# Nanobody design against a bleomycin resistance protein

The target is the bleomycin resistance protein of Sphingomonas sp. Leaf412.

Target sequence: MIGPPSLVPELDVADIALSKTIYRTVFGFDLLIERVEEAFAYLAIGGAHVMMQQVDGPGRRFRTAPMEVPFGRGVNFQIAVRDVDFVHERVLRSGLSIEIGLEERWYRQGDLEQGNRQFVVADPDGYLLRFYQDIGVRPVRVQSDPTA

Starting nanobody, numbered sequentially along the chain: QVQLQESGGGLVQAGGSLTLSCAVSGLTDIIIIMGWFRQAPGKEREFVAAILWDDDRTYYTDSVKGRFTISRDNAKNTVFLQMNSLKPEDTAVYYCAALVNLKNPRIDSPSSYDYWGQGTQVTVSS

Predicted starting complex, target first:
């Protein structure tokens, strides 16, 4: 990885030490930067980068409302991984809530469909993570002429 | 699958010190949090201290902050509770516990912990 992505979400978390541990040991993120005195961590898995800061920690906070569990209402994060089944197995063993079980979805992109093998899990604060593995492309099928 | 055995309890005078040990064996690599709880007669089991298994972050209930220290050895075979400046109200059975399941990972709740030791008595005389 050369340089950070152009977009990096910053998540408020209730307990940064616990969240950091779960992201590292269950989801497979690497801890790239930690500033313990700021209750701040920067993590990445492949090209997916996230920042975390503890809700009651020092410094500037950008909030639109009081923080109530579940956090991250109205957002989910789609995260490309090399082996989605490996991540899924760790998540199952961990006991975290799987919101959408492992599935295969195909999304139309012009004359092709792009396929994902994916699942959705809630982190300890309720942020939804959608881990996926790219399973390739296929032609969009021409719809058969309906007799109606 | 995780086995826990406490030791080091006993009778001590107020102001004294004790070190409790918790031997940890079995499938220890699934442990996320190790905790100490205590239960006085006729009372509910209450949180004392916790430590993250793969991180040295510690947590304490307010009544023991500055007096008690939770730690573990480098081989992750033993968790310790160093109890200093003991008071009669610290008298209880002390339990070591392991949190493995993250379904509801509240560090200070006994219901979040999956494995428990049999307990060791600590008695503080005035």
């Amino acid at each position: 990885m050369i340089g950070p992505p152009s977009l990096v979400p910053e998540l408020d978390v209730a307990d940064i030490a616990l969240s950091k541990t779960i992201y590292r040991t269950v989801f497979g993120f690497d801890l790239l930067i930690e500033r313990v005195e700021e209750a701040f961590a920067y993590l990445a898995i492949g090209g997916a980068h996230v920042m975390m800061q503890q809700v009651d920690g020092p410094g500037r906070r950008f909030r639109t409302a009081p923080m109530e569990v579940p956090f991250g209402r109205g957002v989910n994060f789609q995260i490309a991984v090399r082996d989605v089944d490996f991540v899924h197995e760790r998540v199952l063993r961990s006991g975290l809530s799987i919101e959408i079980g492992l599935e295969e979805r195909w999304y139309r992109q012009g004359d092709l469909e792009q396929g994902n093998r994916q699942f959705v899990v809630a982190d300890p604060d309720g942020y939804l993570l959608r881990f996926y593995q790219d399973i390739g492309v296929r032609p969009v099928r021409v719809q058969s002429d309906p007799t109606a | 699958q995780v086995q826990l055995q406490e030791s080091g309890g006993g009778l001590v005078q107020a102001g004294g010190s004790l070190t409790l040990s918790c031997a940890v064996s079995g499938l220890t690599d699934i442990i996320i949090i190790m905790g100490w709880f205590r239960q006085a007669p006729g009372k509910e089991r209450e949180f004392v201290a916790a430590i993250l298994w793969d991180d040295d972050r510690t947590y304490y209930t307010d009544s023991v902050k500055g007096r008690f220290t939770i730690s573990r050895d480098n081989a992750k075979n033993t968790v310790f509770l160093q109890m200093n400046s003991l008071k009669p109200e610290d008298t209880a059975v002390y339990y070591c516990a392991a949190l493995v399941n993250l379904k509801n990972p509240r560090i200070d709740s006994p219901s979040s912990y999956d494995y428990w030791g049999q307990g060791t008595q600590v008695t503080v005389s005035s």

Every structure and binding effect here is a computer prediction, not a measurement.

## CDR2 and CDR3 at the helix and loop surface

Problem 1. What happens when the starting nanobody's Leu52 changes to Phe and its Leu102 to Pro?

Solution. The predicted effect is negative, with no reliable placement of the binder. In CDR2, Leu52 lies against the target's helical Ala17 and Leu18. In CDR3, Leu102 nestles against target Ile22, Ser94 and Leu96, making a backbone hydrogen bond with Ser94. Phenylalanine may crowd the helix, while proline restricts the backbone and lacks an amide hydrogen.

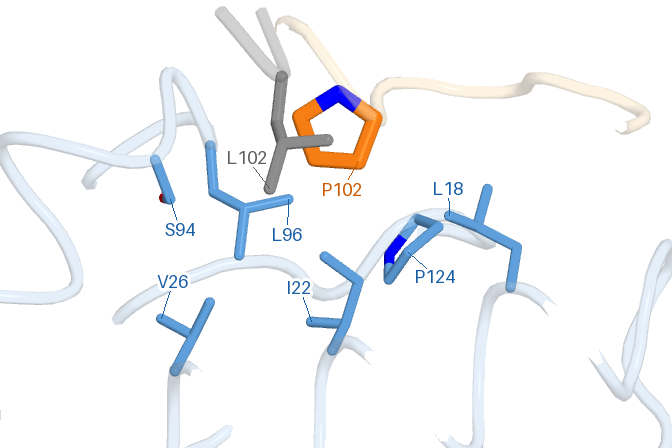
Leu102 to Pro near target Ile22, Ser94 and Leu96, with the old side chain gray, the new orange and target residues blue. These views use one predicted model apiece and draw its polar contacts as dashes; the text goes by what most predictions agree on, which may be fewer bonds.

Problem 2. What about Leu52 to Trp with Asn101 to Thr?

Solution. This pair has a negative predicted effect and an uncertain pose. Asn101, in CDR3, only grazes target Ser94 and Gly95. Both aromatic replacements at 52 have fared poorly, suggesting limited room against the helix, though neither is tested alone.

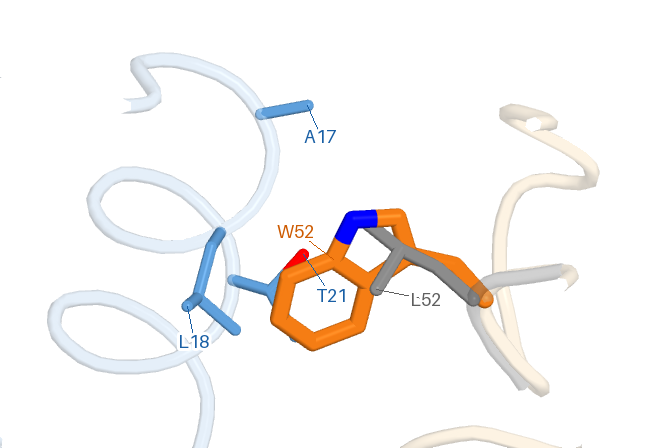
Leu52 to Trp, overlaid on the earlier pose, beside target Ala17, Leu18 and Thr21.

Problem 3. How do Leu52 to Ile and Lys103 to Ser fare?

Solution. The predicted effect is positive, and this design becomes the incumbent, the best so far. Ile52 keeps target Leu18 and trades Ala17 for Thr21, while CDR3 position 103 brushes target Gly95 before and after. Isoleucine's branching may suit the helix, but the serine could also contribute.

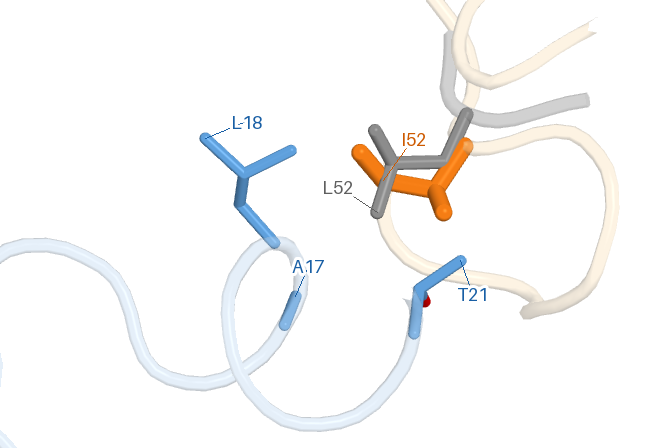
Leu52 to Ile beside target Ala17, Leu18 and Thr21.

## Charge and packing around the helix

Problem 4. What follows from Asp54 to Gln and Asn101 to Gln?

Solution. A strongly negative effect is predicted, and the binder's position becomes unclear. The incumbent's Asp54, in CDR2, forms a salt bridge with target Arg24, which neutral glutamine cannot reproduce. That seems a likelier cause than disturbing Asn101's slight contacts.

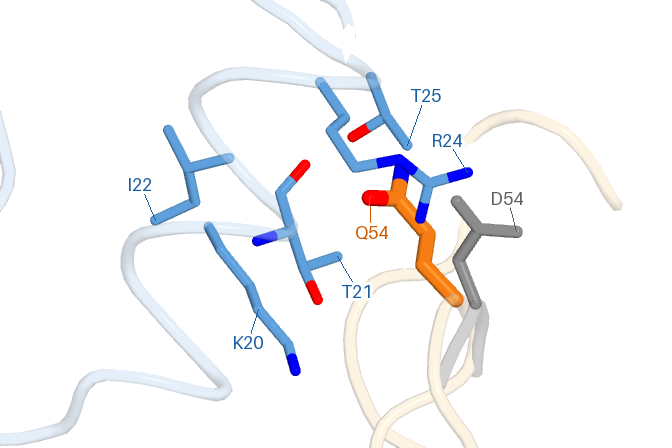
Asp54 to Gln, overlaid on the earlier pose, near target Lys20, Thr21 and Arg24.

Problem 5. Suppose Ile52 returns to Leu and Asn101 changes to Ser?

Solution. Here the predicted effect is negative. Leu52 regains target Ala17 and gives up Thr21, while Ser101 skims target Ser94 and Gly95 as asparagine does. This supports a preference for isoleucine at 52 without isolating it.

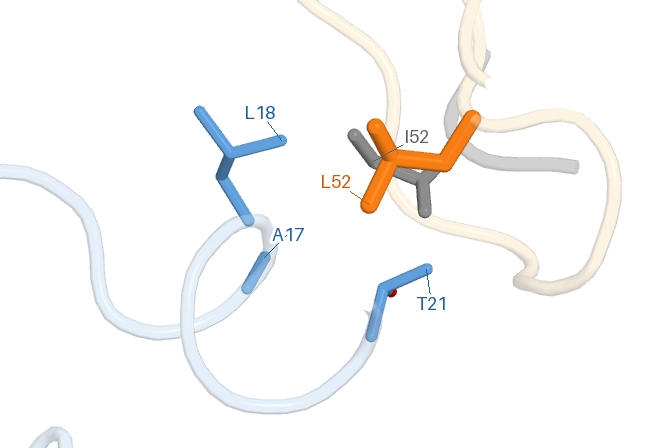
Ile52 to Leu against target Ala17, Leu18 and Thr21.

Problem 6. What does Asp54 to Gln do alongside Asn101 to Asp?

Solution. The predicted effect is strongly negative, with no dependable pose. The charge that pairs with target Arg24 is removed, and a new carboxylate at 101 evidently does not compensate. A similar loss with different partners points toward Gln54.

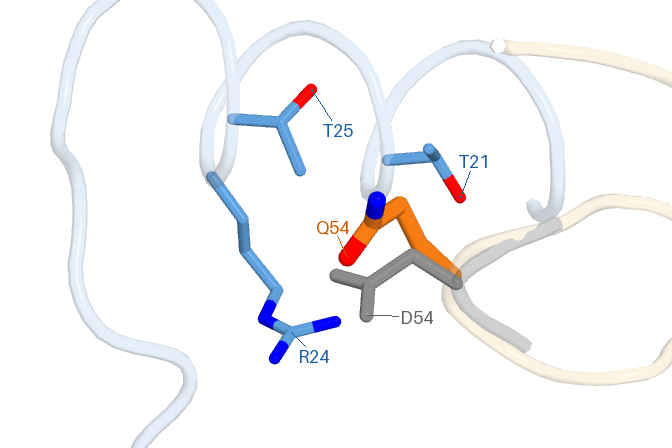
Asp54 to Gln, overlaid on the earlier pose, near target Thr21, Arg24 and Thr25.

Problem 7. What results from Asp54 to Glu with Leu102 to Lys?

Solution. The prediction is a large negative effect and an unresolved complex. Glutamate keeps the charge, though its extra length may misalign it with target Arg24. Lysine brings a charge to where leucine meets the target's nonpolar Ile22 and Leu96. Either could be responsible.

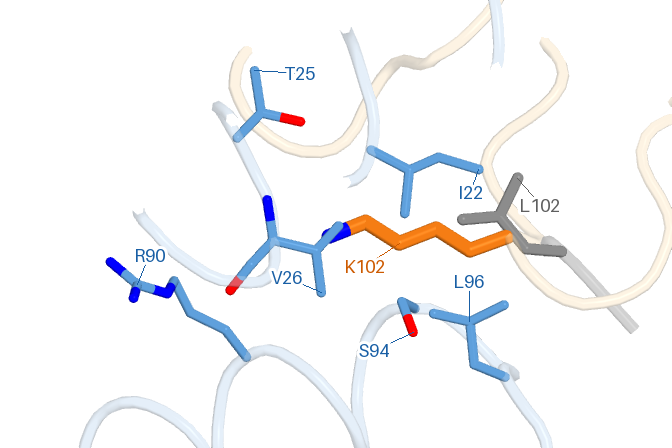
Leu102 to Lys, overlaid on the earlier pose, near target Ile22, Ser94 and Leu96.

Problem 8. How does the incumbent respond to Asp54 to Lys and Pro105 to Val?

Solution. Its predicted response is strongly negative, and the docking is unreliable. Lysine could repel target Arg24 where aspartate attracts it. Pro105 rests on target Leu18, and valine, though also nonpolar, may let CDR3 lose its shape.

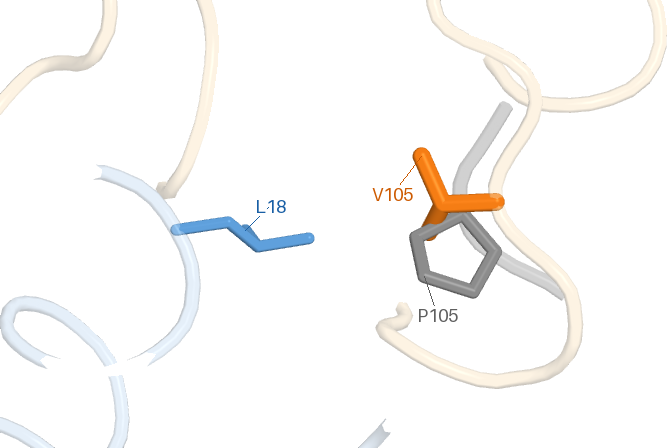
Pro105 to Val, overlaid on the earlier pose, beside target Leu18.

Problem 9. And Asp54 to Ser with Pro105 to Ala?

Solution. Again the predicted effect is strongly negative, leaving the pose in doubt. Serine cannot form the salt bridge to target Arg24, and alanine offers target Leu18 less surface than proline does. The costs cannot be separated.

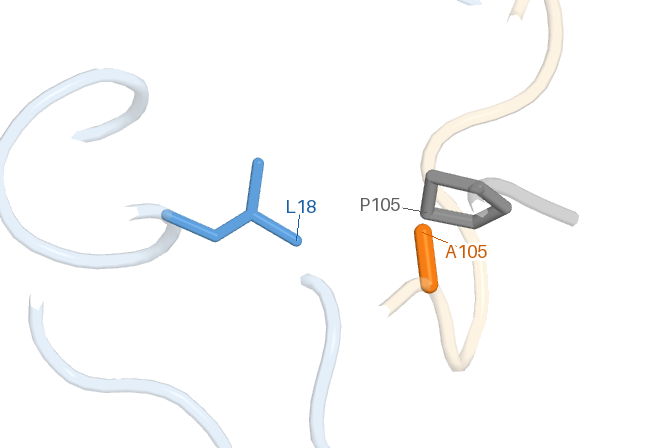
Pro105 to Ala beside target Leu18.

Problem 10. What comes of Asp55 to Pro and Ser103 to Thr?

Solution. The predicted effect is strongly positive, making this the incumbent. CDR2 loses Asp55's salt bridge to target Lys20, and Pro55 merely brushes target Thr21. Thr103 lightly meets target Ser97 and Pro124 as well as Gly95.

The whole binder also shifts. Ile30 in CDR1 now leans on target Val26 and Arg90 and makes a backbone hydrogen bond with Arg93. Leu102 leaves target Ser94 and bonds to the Gly95 backbone instead. The gain plausibly comes from this new seating, though which change drives it is unknown.

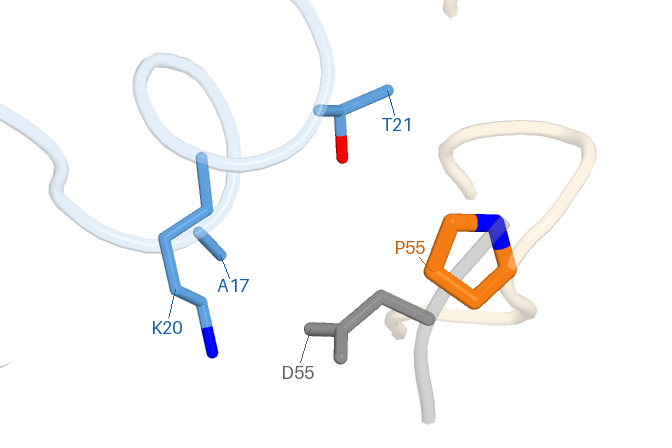
Asp55 to Pro near target Ala17, Lys20 and Thr21.

## Contacts across the three CDRs

Problem 11. What is the effect of Asp54 to Gly with Tyr59 to Phe?

Solution. It is predicted to be strongly negative, with no trustworthy pose. Tyr59, in CDR2, rests against target Asp15 and hydrogen-bonds to it, and phenylalanine lacks the hydroxyl. Asp54 now only grazes target Thr21, so a lost salt bridge cannot be the reason, although glycine might loosen the loop.

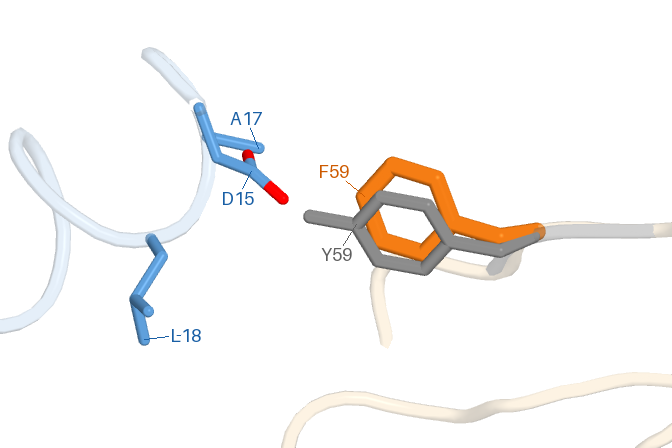
Tyr59 to Phe, overlaid on the earlier pose, near target Asp15, Ala17 and Leu18.

Problem 12. Where do Ile52 to Leu and Ile107 to Val lead?

Solution. They give a strongly negative predicted effect and an uncertain placement. Ile52 sits against target Leu18, while Ile107 in CDR3 has only a glancing contact with target Asp15. Leucine at 52 again accompanies a loss, but these contacts do not explain its size.

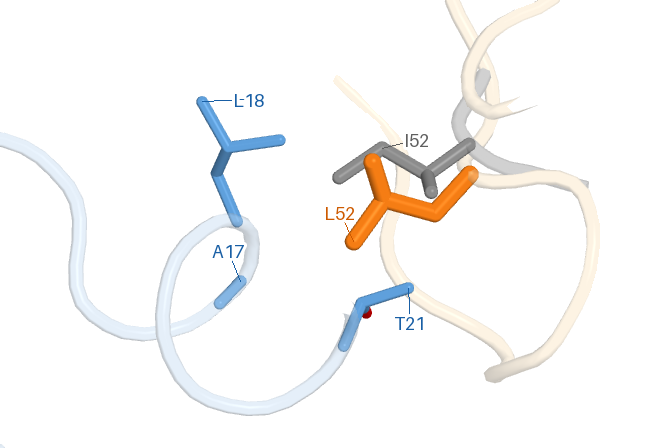
Ile52 to Leu near target Ala17, Leu18 and Thr21.

Problem 13. What if Thr103 changes to Val and Asn104 to Arg?

Solution. The predicted effect is large and negative, and the complex is poorly defined. Asn104 lies against target Val69 and makes a backbone hydrogen bond with Pro124. Arginine could in principle keep that bond, but its bulk and charge may not fit these loops. Valine also removes the hydroxyl of the lightly engaged Thr103.

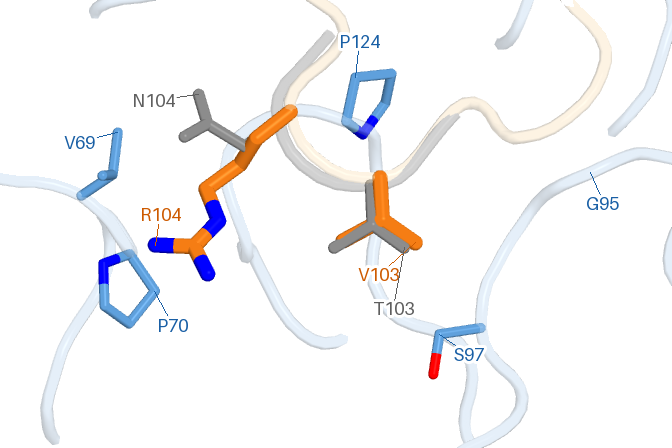
Asn104 to Arg and Thr103 to Val near target Val69, Gly95, Ser97 and Pro124.

Problem 14. How do Tyr59 to Val and Ile107 to Glu compare with the incumbent?

Solution. Their predicted effect is strongly negative, with no credible docking. Both positions meet target Asp15. Valine gives up the ring and its hydrogen-bonding hydroxyl, while glutamate may place a like charge nearby. Both probably suit this acidic spot poorly.

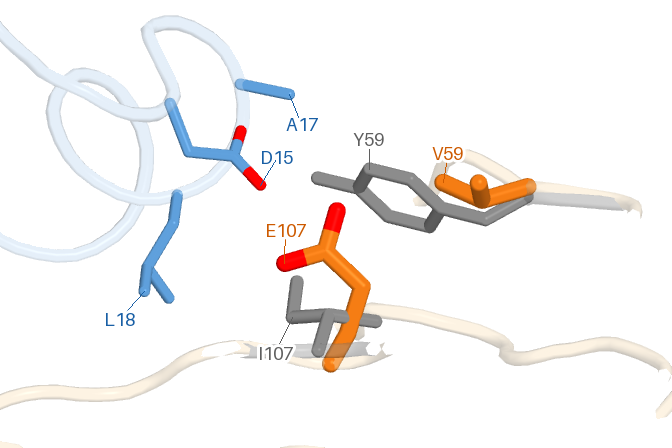
Tyr59 to Val and Ile107 to Glu, overlaid on the earlier pose, near target Asp15, Ala17 and Leu18.

Problem 15. What happens with Ile33 to Met and Leu102 to Met?

Solution. A strongly negative effect is predicted, and the pose is unsettled. Ile33 in CDR1 presses on target Leu18, and Leu102 on target Ile22, Gly95 and Leu96. Methionine is nonpolar too, so at least one site may need a branched, less flexible shape.

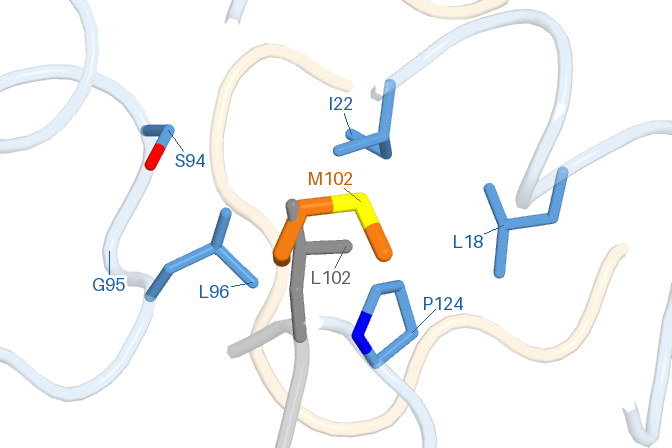
Leu102 to Met near target Ile22, Gly95 and Leu96.

Problem 16. What do Ile30 to Leu and Arg57 to Lys do?

Solution. The predicted effect is positive, and both changes are kept. Leu30 loses target Val26 but retains Arg90, Arg93 and the backbone hydrogen bond. In CDR2, Lys57 stays against target Ala17 without arginine's close approach to the positive target Lys20. Reduced repulsion is a plausible cause, though neither change is isolated.

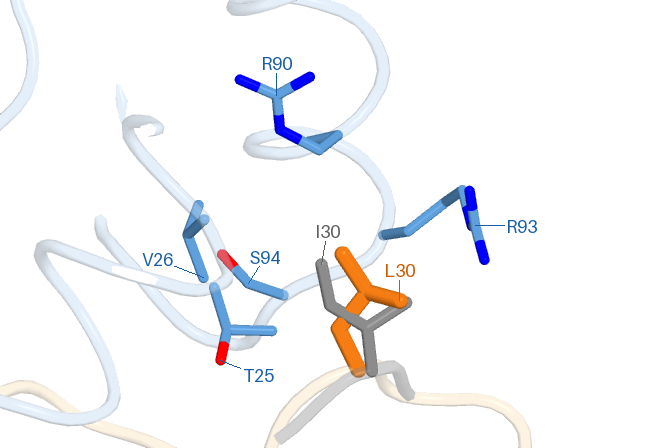
Ile30 to Leu near target Val26, Arg90 and Arg93.

## What the target wants from a binder

The best design overall comes from trial 16. It carries Leu30, Ile52, Pro55, Lys57 and Thr103, and has a confidently modelled interface predicted to be far better than the starting one.

Final sequence: QVQLQESGGGLVQAGGSLTLSCAVSGLTDLIIIMGWFRQAPGKEREFVAAIIWDPDKTYYTDSVKGRFTISRDNAKNTVFLQMNSLKPEDTAVYYCAALVNLTNPRIDSPSSYDYWGQGTQVTVSS

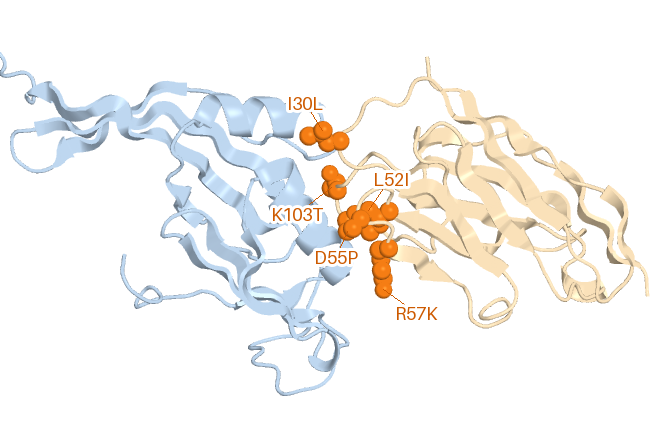
The whole final complex, with the target pale blue, the binder pale orange and side chains that differ from the start as orange spheres.

The predictions favor compact nonpolar side chains along the target's helical surface: binder Ile33 and Ile52 on Leu18, Pro55 on Thr21, Ile31 on Thr25 and Val26, and Leu102 on Ile22 and Leu96. Backbone hydrogen bonds join binder Leu30, Leu102 and Asn104 to target Arg93, Gly95 and Pro124, respectively, and binder Pro105 also rests on Pro124. At the edge, they favor binder Tyr59 for target Asp15 and Lys57 against target Ala17.

Because changes come in pairs, the cautions are tentative. The predictions disfavor aromatic rings at binder position 52, charge or proline at 102, methionine at 33 and 102 together, arginine at 104, an acid at 107, and replacement of Tyr59 or Pro105. They also favor keeping Asp54, since every variant lacking it fares much worse. Yet the final interface has no salt bridge, and appears to rely on close nonpolar fit and hydrogen bonds.